# Editing a minibinder against a DUF6894 protein

The target is a DUF6894 domain-containing protein from Methylobacterium.

Target sequence: MPRFFIDLHDGTELVRDKDGYDLPSLEAARSQAVKIMTRIAQGLSDRPGRQDYIAAVRDDAGVVRMRFRVSLDAGPVG

Starting binder: GKEIEVSKKERKKVKAKAKAFGDFGFLVEKMVLAYLAKDKKNAERYKKLLKRFAPNIIPFIEKIMKELEEERKKEKQ

Backbone model:
Amino acid sequence: MPRFFIDLHDGTELVRDKDGYDLPSLEAARSQAVKIMTRIAQGLSDRPGRQDYIAAVRDDAGVVRMRFRVSLDAGPVG
Amino acid sequence: GKEIEVSKKERKKVKAKAKAFGDFGFLVEKMVLAYLAKDKKNAERYKKLLKRFAPNIIPFIEKIMKELEEERKKEKQ
Repeated sequence: MPRFFIDLHDGTELVRDKDGYDLPSLEAARSQAVKIMTRIAQGLSDRPGRQDYIAAVRDDAGVVRMRFRVSLDAGPVG
Repeated sequence: GKEIEVSKKERKKVKAKAKAFGDFGFLVEKMVLAYLAKDKKNAERYKKLLKRFAPNIIPFIEKIMKELEEERKKEKQ
């Protein structure tokens, strides 16, 4: 089974996924990253200001295959 | 050294226990695995993420980490 690694960056720190996920395809890895980023986005909606989170999906050759960004910029307009 | 290998048996147990946390299970799995591997930096980084979005589950995760660490001790002797 292929292995994918999902690194997370919160704007300040990088959390490198050293263990990975055994997933049958890149599409499954995409779905996994979307699930994580969806839960993160729910948390961001409760906070004011600029918040950015980035997920990078790496394959077992170390190549980044996908990158996701969740951004919230909540503040006064004008 | 600083980090140690986590056995295949332990990885299976972590995966099974992490499923109880729904969509956070994937992050919970990574936090517990980092803890068991003695990867202090990654364990704290995953904990920081989980505390931000689901602080109420942290005590349950820490209980799992203690249980698995105790199981590791028993399997040595």

Nothing here is measured: every structure and outcome is a computer prediction.

## Phe26Leu

Phe26, in the binder's second helix, rests against the target's Tyr21 and Gln32. Would Phe26Leu help or hurt the predicted interaction? Hurt. The binder no longer docks convincingly, perhaps because leucine cannot cover the surface that a flat ring does.

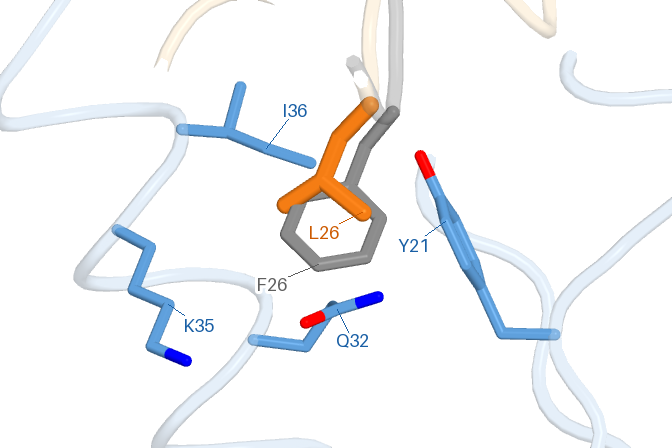
Phe26Leu, with the old side chain in gray, the new one in orange, and target residues including Tyr21 and Gln32 in blue. Only one of the repeated predictions is pictured each time, with dashes for its possible hydrogen bonds; the text counts only contacts that most of the models share.

## Lys48Asn

Lys48, in the binder's third helix, only grazes the target's Glu13. Does Lys48Asn weaken binding? No, predicted binding looks unaffected. Asn48 hydrogen-bonds to Glu13, but the binder's Arg45 loses its salt bridge to that residue, possibly an even trade. The edit is not kept.

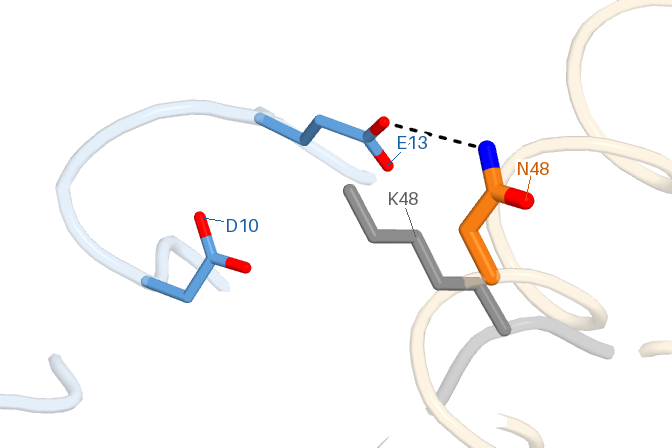
Lys48Asn beside the target's Asp10 and Glu13.

## Phe26Val, Lys30Ala and Arg52Lys

This variant changes Phe26 along with the binder's Lys30, which forms salt bridges with target Asp17 and Asp19, and Arg52, which hydrogen-bonds to target Tyr53. Does the binder hold on any differently? Yes, it is predicted to lose much of its hold. No reliable pose emerges; the lost ring and charge pairs may both matter, but their effects cannot be separated.

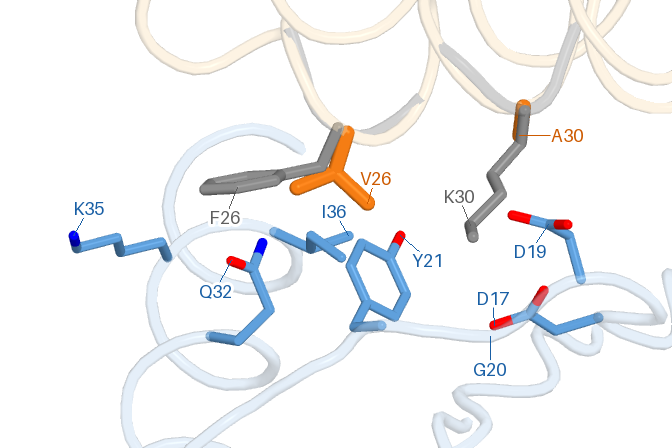
Lys30Ala and Phe26Val, laid onto the earlier pose near target Asp17, Asp19, Tyr21 and Gln32.

## Arg11Asn

Arg11, in the binder's first helix, forms a salt bridge with the target's Asp19. Does Arg11Asn compromise predicted binding relative to the best design so far? Yes, severely. The binder's placement becomes uncertain, probably because a short, neutral asparagine cannot replace that charge pair.

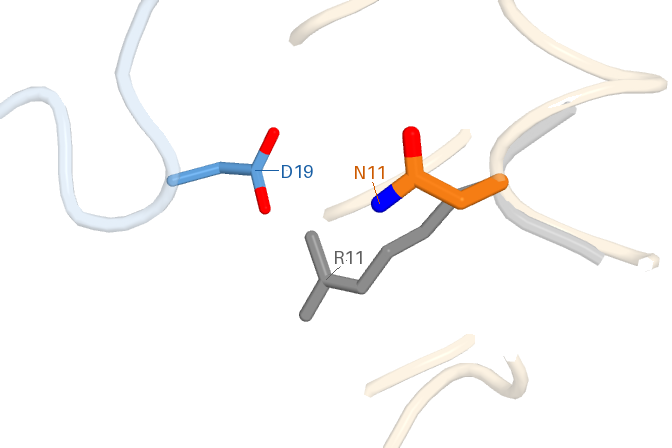
Arg11Asn, laid onto the earlier pose beside target Asp19.

## Asp23Asn, Phe26Tyr and Lys30Leu

The binder's loop residue Asp23 lies against target Arg39, while its Phe26 and Lys30 both touch target Tyr21. Is a variant with all three edits expected to keep, gain or lose binding? It is likely to lose a great deal. It finds no dependable pose. Removing Lys30's salt bridges is a plausible cause, though not an isolated one.

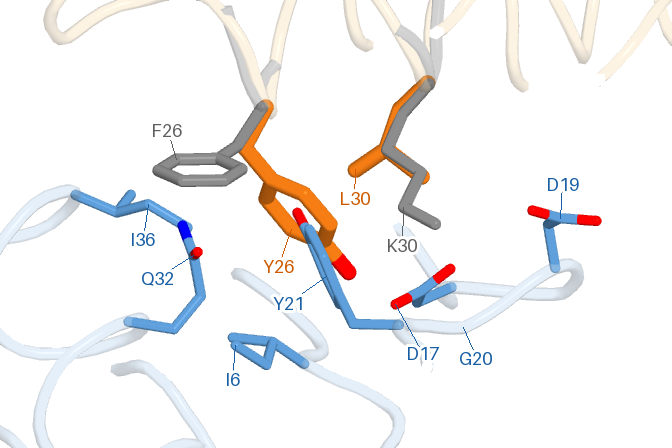
Phe26Tyr and Lys30Leu, laid onto the earlier pose near target Asp17, Asp19 and Tyr21.

## Leu49Tyr

Leu49, in the binder's third helix, sits against the target's Leu8 and Tyr53. Say we put tyrosine there: gain, loss or no real change? A large predicted gain. Tyr49 keeps those contacts, reaches target Ile40 and hydrogen-bonds to the backbone of target Asp10. The fuller fit seems to outweigh losing the salt bridge from binder Arg45 to target Glu13. This becomes the best design so far.

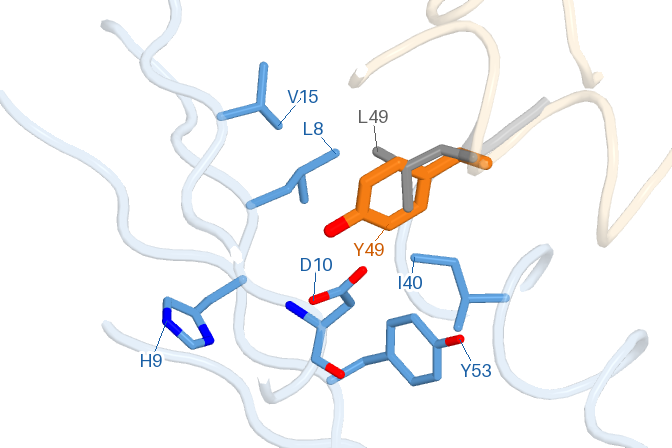
Leu49Tyr among target Leu8, Asp10, Ile40 and Tyr53.

## Asn42Arg

Asn42, in the binder's third helix, hydrogen-bonds to the backbone of target Arg16. Would Asn42Arg help or hurt? It is predicted to hurt badly. With no trustworthy pose, there are no new contacts to explain why, though losing that hydrogen bond may be costly in this design.

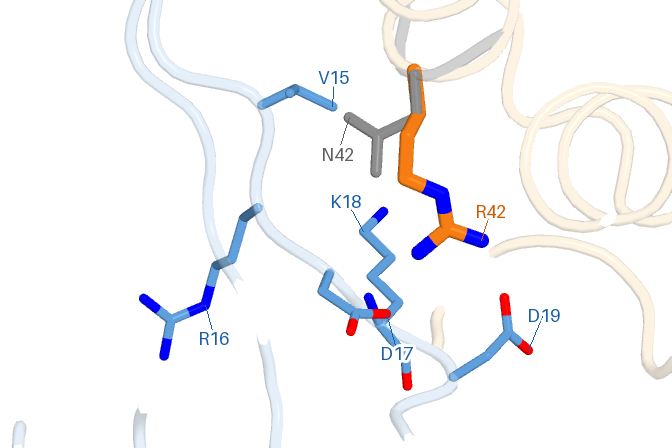
Asn42Arg, laid onto the earlier pose near target Arg16, Lys18 and Asp19.

## Tyr49Ile

The binder's new Tyr49 touches target Leu8, Asp10, Ile40 and Tyr53. Does Tyr49Ile weaken predicted binding? Yes, greatly. Ile49 meets only target Leu8 and Val15. It has no hydroxyl to offer and, in this setting, apparently falls short of the rest of the patch.

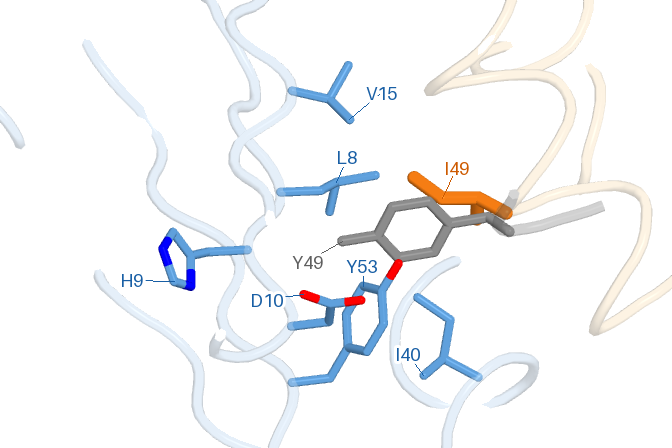
Tyr49Ile with target Leu8, Val15, Ile40 and Tyr53.

## Phe26Tyr

The binder's Phe26 now nestles against target Tyr21, Gln32 and Ile36. If we swap in tyrosine, does the binder hold on any differently? Yes, its modelled hold weakens. Tyr26 hydrogen-bonds to target Asp17 and the backbone of Ile6, but both it and binder Lys30 lose touch with Tyr21. The new bonds may not repay that lost packing.

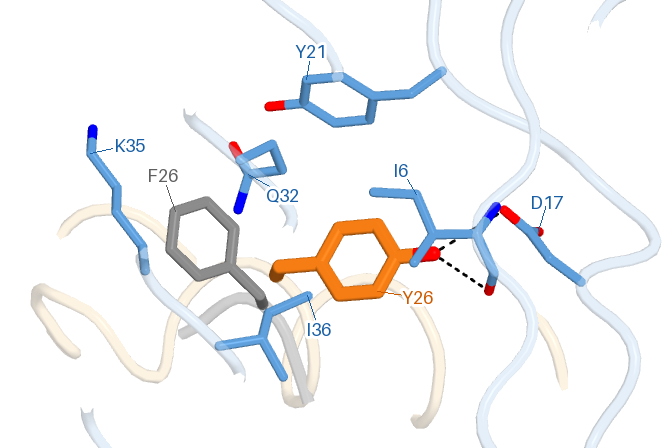
Phe26Tyr among target Ile6, Asp17, Tyr21 and Gln32.

## Tyr49Thr

The binder's Tyr49 spans the hydrophobic patch of target Leu8, Ile40 and Tyr53. Does Tyr49Thr compromise predicted binding? Yes, heavily. The binder has no well-defined placement, and threonine is probably too small and polar for this patch.

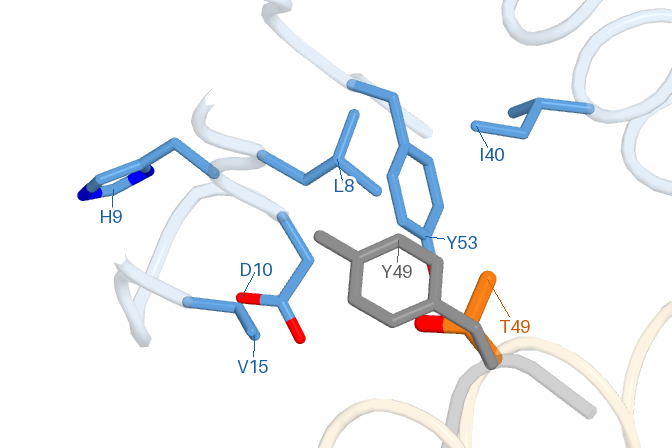
Tyr49Thr with target Leu8, Ile40 and Tyr53.

## Phe24Glu, Asn42Arg and Tyr49Ile

Phe24, in the binder's second helix, leans on target Arg39, while Asn42 and Tyr49 bond to the target's backbone. Should we expect these edits together to keep, gain or lose binding? A gain is likely, and all three are carried forward.

Glu24 forms a salt bridge with Arg39. Arg42 forms one with target Asp19, despite the target's positive Lys18 nearby. Ile49 now reaches target Leu8, Ile40 and Tyr53, and binder Arg45 pairs with target Glu13 again. Two of these edits do badly alone, so Glu24 may settle the binder where they fit, but no variant tests Phe24Glu by itself.

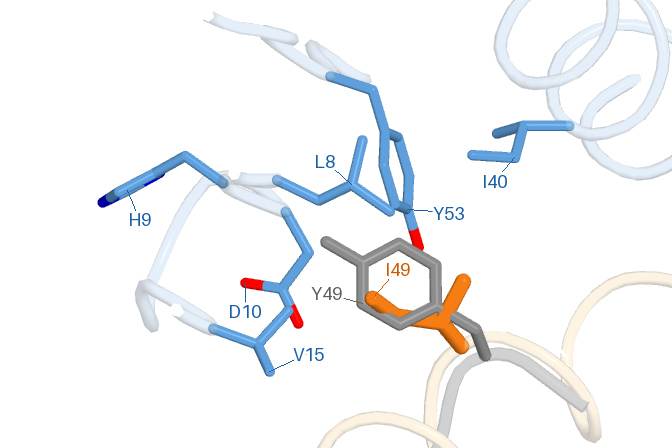
Tyr49Ile in the combined variant, with target Leu8, Ile40 and Tyr53.

## Phe53Trp

Phe53, in the binder's third helix, lies along a target helix at Arg39, Ile40 and Gly43. Say we make it tryptophan: gain, loss or no real change? A large predicted loss. Trp53 gives up the Gly43 contact and a backbone hydrogen bond to Arg39, suggesting that it is too bulky to sit close.

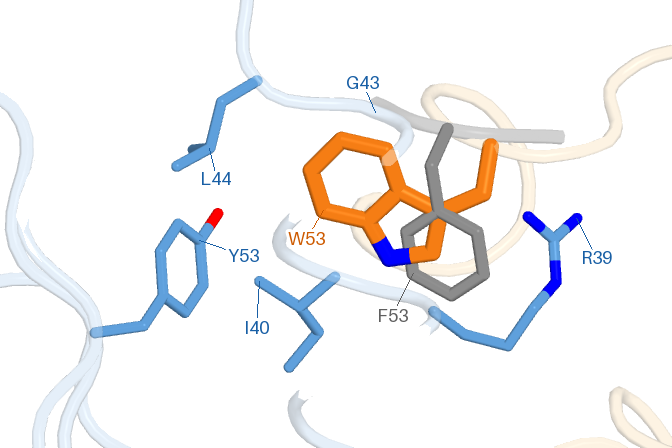
Phe53Trp beside target Arg39, Ile40 and Gly43.

## Phe53Ile

Would Phe53Ile, facing that same target helix, help or hurt the predicted interaction? Help, and the edit is kept. Ile53 retains the backbone hydrogen bond to target Arg39 and the contacts with Ile40 and Gly43, while binder Arg52 moves its hydrogen bond from target Tyr53 to Gln51. A compact hydrophobic side chain may fit more comfortably here.

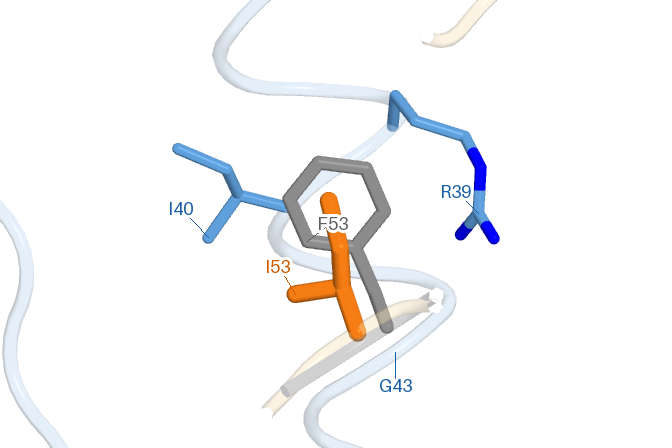
Phe53Ile beside target Arg39, Ile40 and Gly43.

## Asp23Thr

The binder's Asp23 still touches target Arg39. Does Asp23Thr weaken predicted binding? Yes, it does. Thr23 makes the same contact, so packing does not explain the result; a negative charge near the arginine may be what is missed.

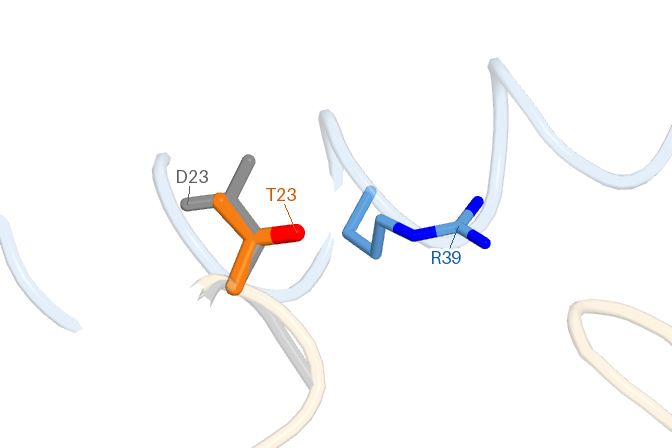
Asp23Thr next to target Arg39.

## Ile49Trp

The binder's Ile49 covers target Leu8, Ile40 and Tyr53. With tryptophan there, does the binder hold on any differently? Yes, it is predicted to lose hold. Trp49 adds target His9, Asp10 and Ile36, but binder Ile53 leaves target Gly43 and binder Glu24 loses its packing against target Arg39. The big ring may win its contacts by displacing others.

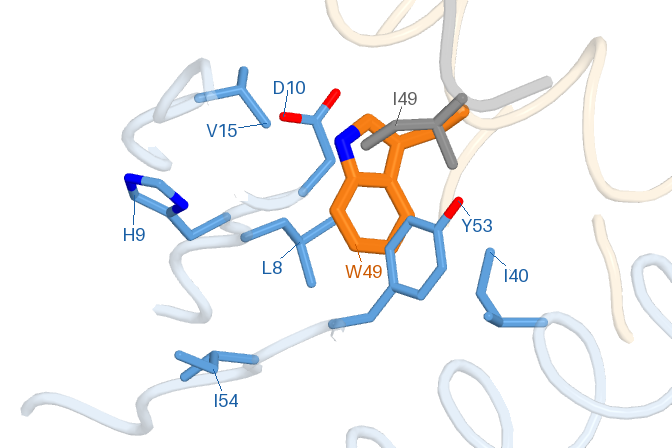
Ile49Trp among target Leu8, His9, Asp10, Ile40 and Tyr53.

## Glu3Met, Arg45Tyr and Arg52Met

The binder's Glu3 and Arg45 form salt bridges with target Lys18 and Glu13 respectively, and its Arg52 hydrogen-bonds to target Gln51. Do these edits compromise predicted binding relative to the best design so far? Yes, severely. Met3 hardly reaches Lys18, while Tyr45 and Met52 find surfaces to rest on. That packing probably cannot replace the polar contacts, though no single edit can be blamed.

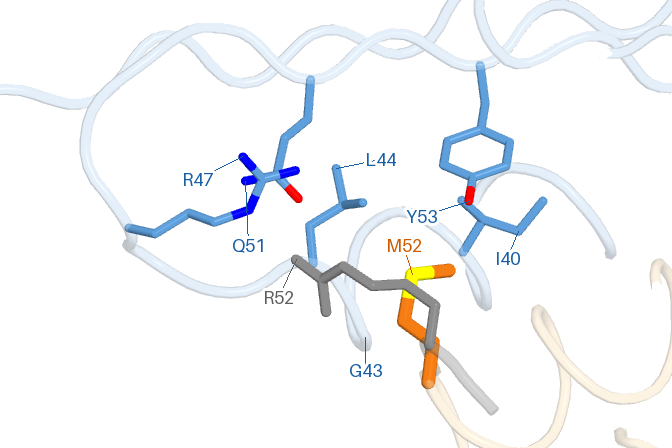
Arg52Met with target Ile40, Gly43, Leu44, Gln51 and Tyr53.

## Glu24Lys

The binder's Glu24 pairs with target Arg39. Is Glu24Lys expected to keep, gain or lose binding? It is likely to lose a lot. Lys24 makes no lasting contact with the target, presumably because the arginine repels it. Binder Asp23 picks up a salt bridge to Arg39, apparently without making up the difference.

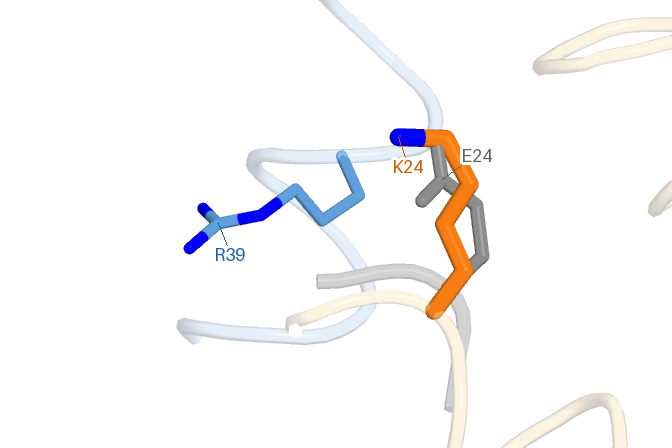
Glu24Lys next to target Arg39.

## The final design: Phe24Glu, Asn42Arg, Leu49Ile and Phe53Ile

The best design overall carries these four edits. It is predicted to bind far better than the starting binder, with a confidently modelled interface.

Final sequence: GKEIEVSKKERKKVKAKAKAFGDEGFLVEKMVLAYLAKDKKRAERYKKILKRIAPNIIPFIEKIMKELEEERKKEKQ

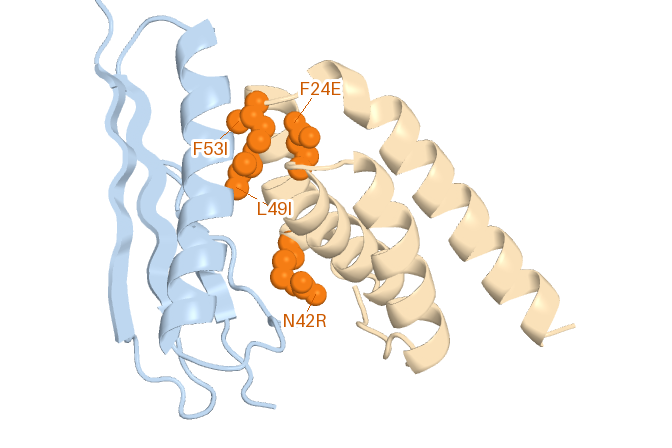
The final complex, with the target in pale blue, the binder in pale orange and the changed side chains as orange spheres.

## What this target wants from a binder

The predictions favor hydrophobic side chains of the proper size. Binder position 49 should span target Leu8, Ile40 and Tyr53: tyrosine manages this, as does isoleucine alongside Glu24 and Arg42. At binder position 53, isoleucine does best, and at 26, phenylalanine beats both leucine and tyrosine.

Around these, they favor complementary charges: acidic residues at binder positions 23 and 24 facing target Arg39, and the binder's Arg11 facing target Asp19. The binder's Lys30, Arg42 and Arg45 also meet acidic target residues, though their support comes only from combined edits, and Asn42Arg alone is predicted to be harmful.

They disfavor tryptophan at binder position 49 or 53, threonine at 23 or 49, and lysine at 24. Extra contacts do not guarantee better predicted binding, and an edit's value can depend on the edits that accompany it.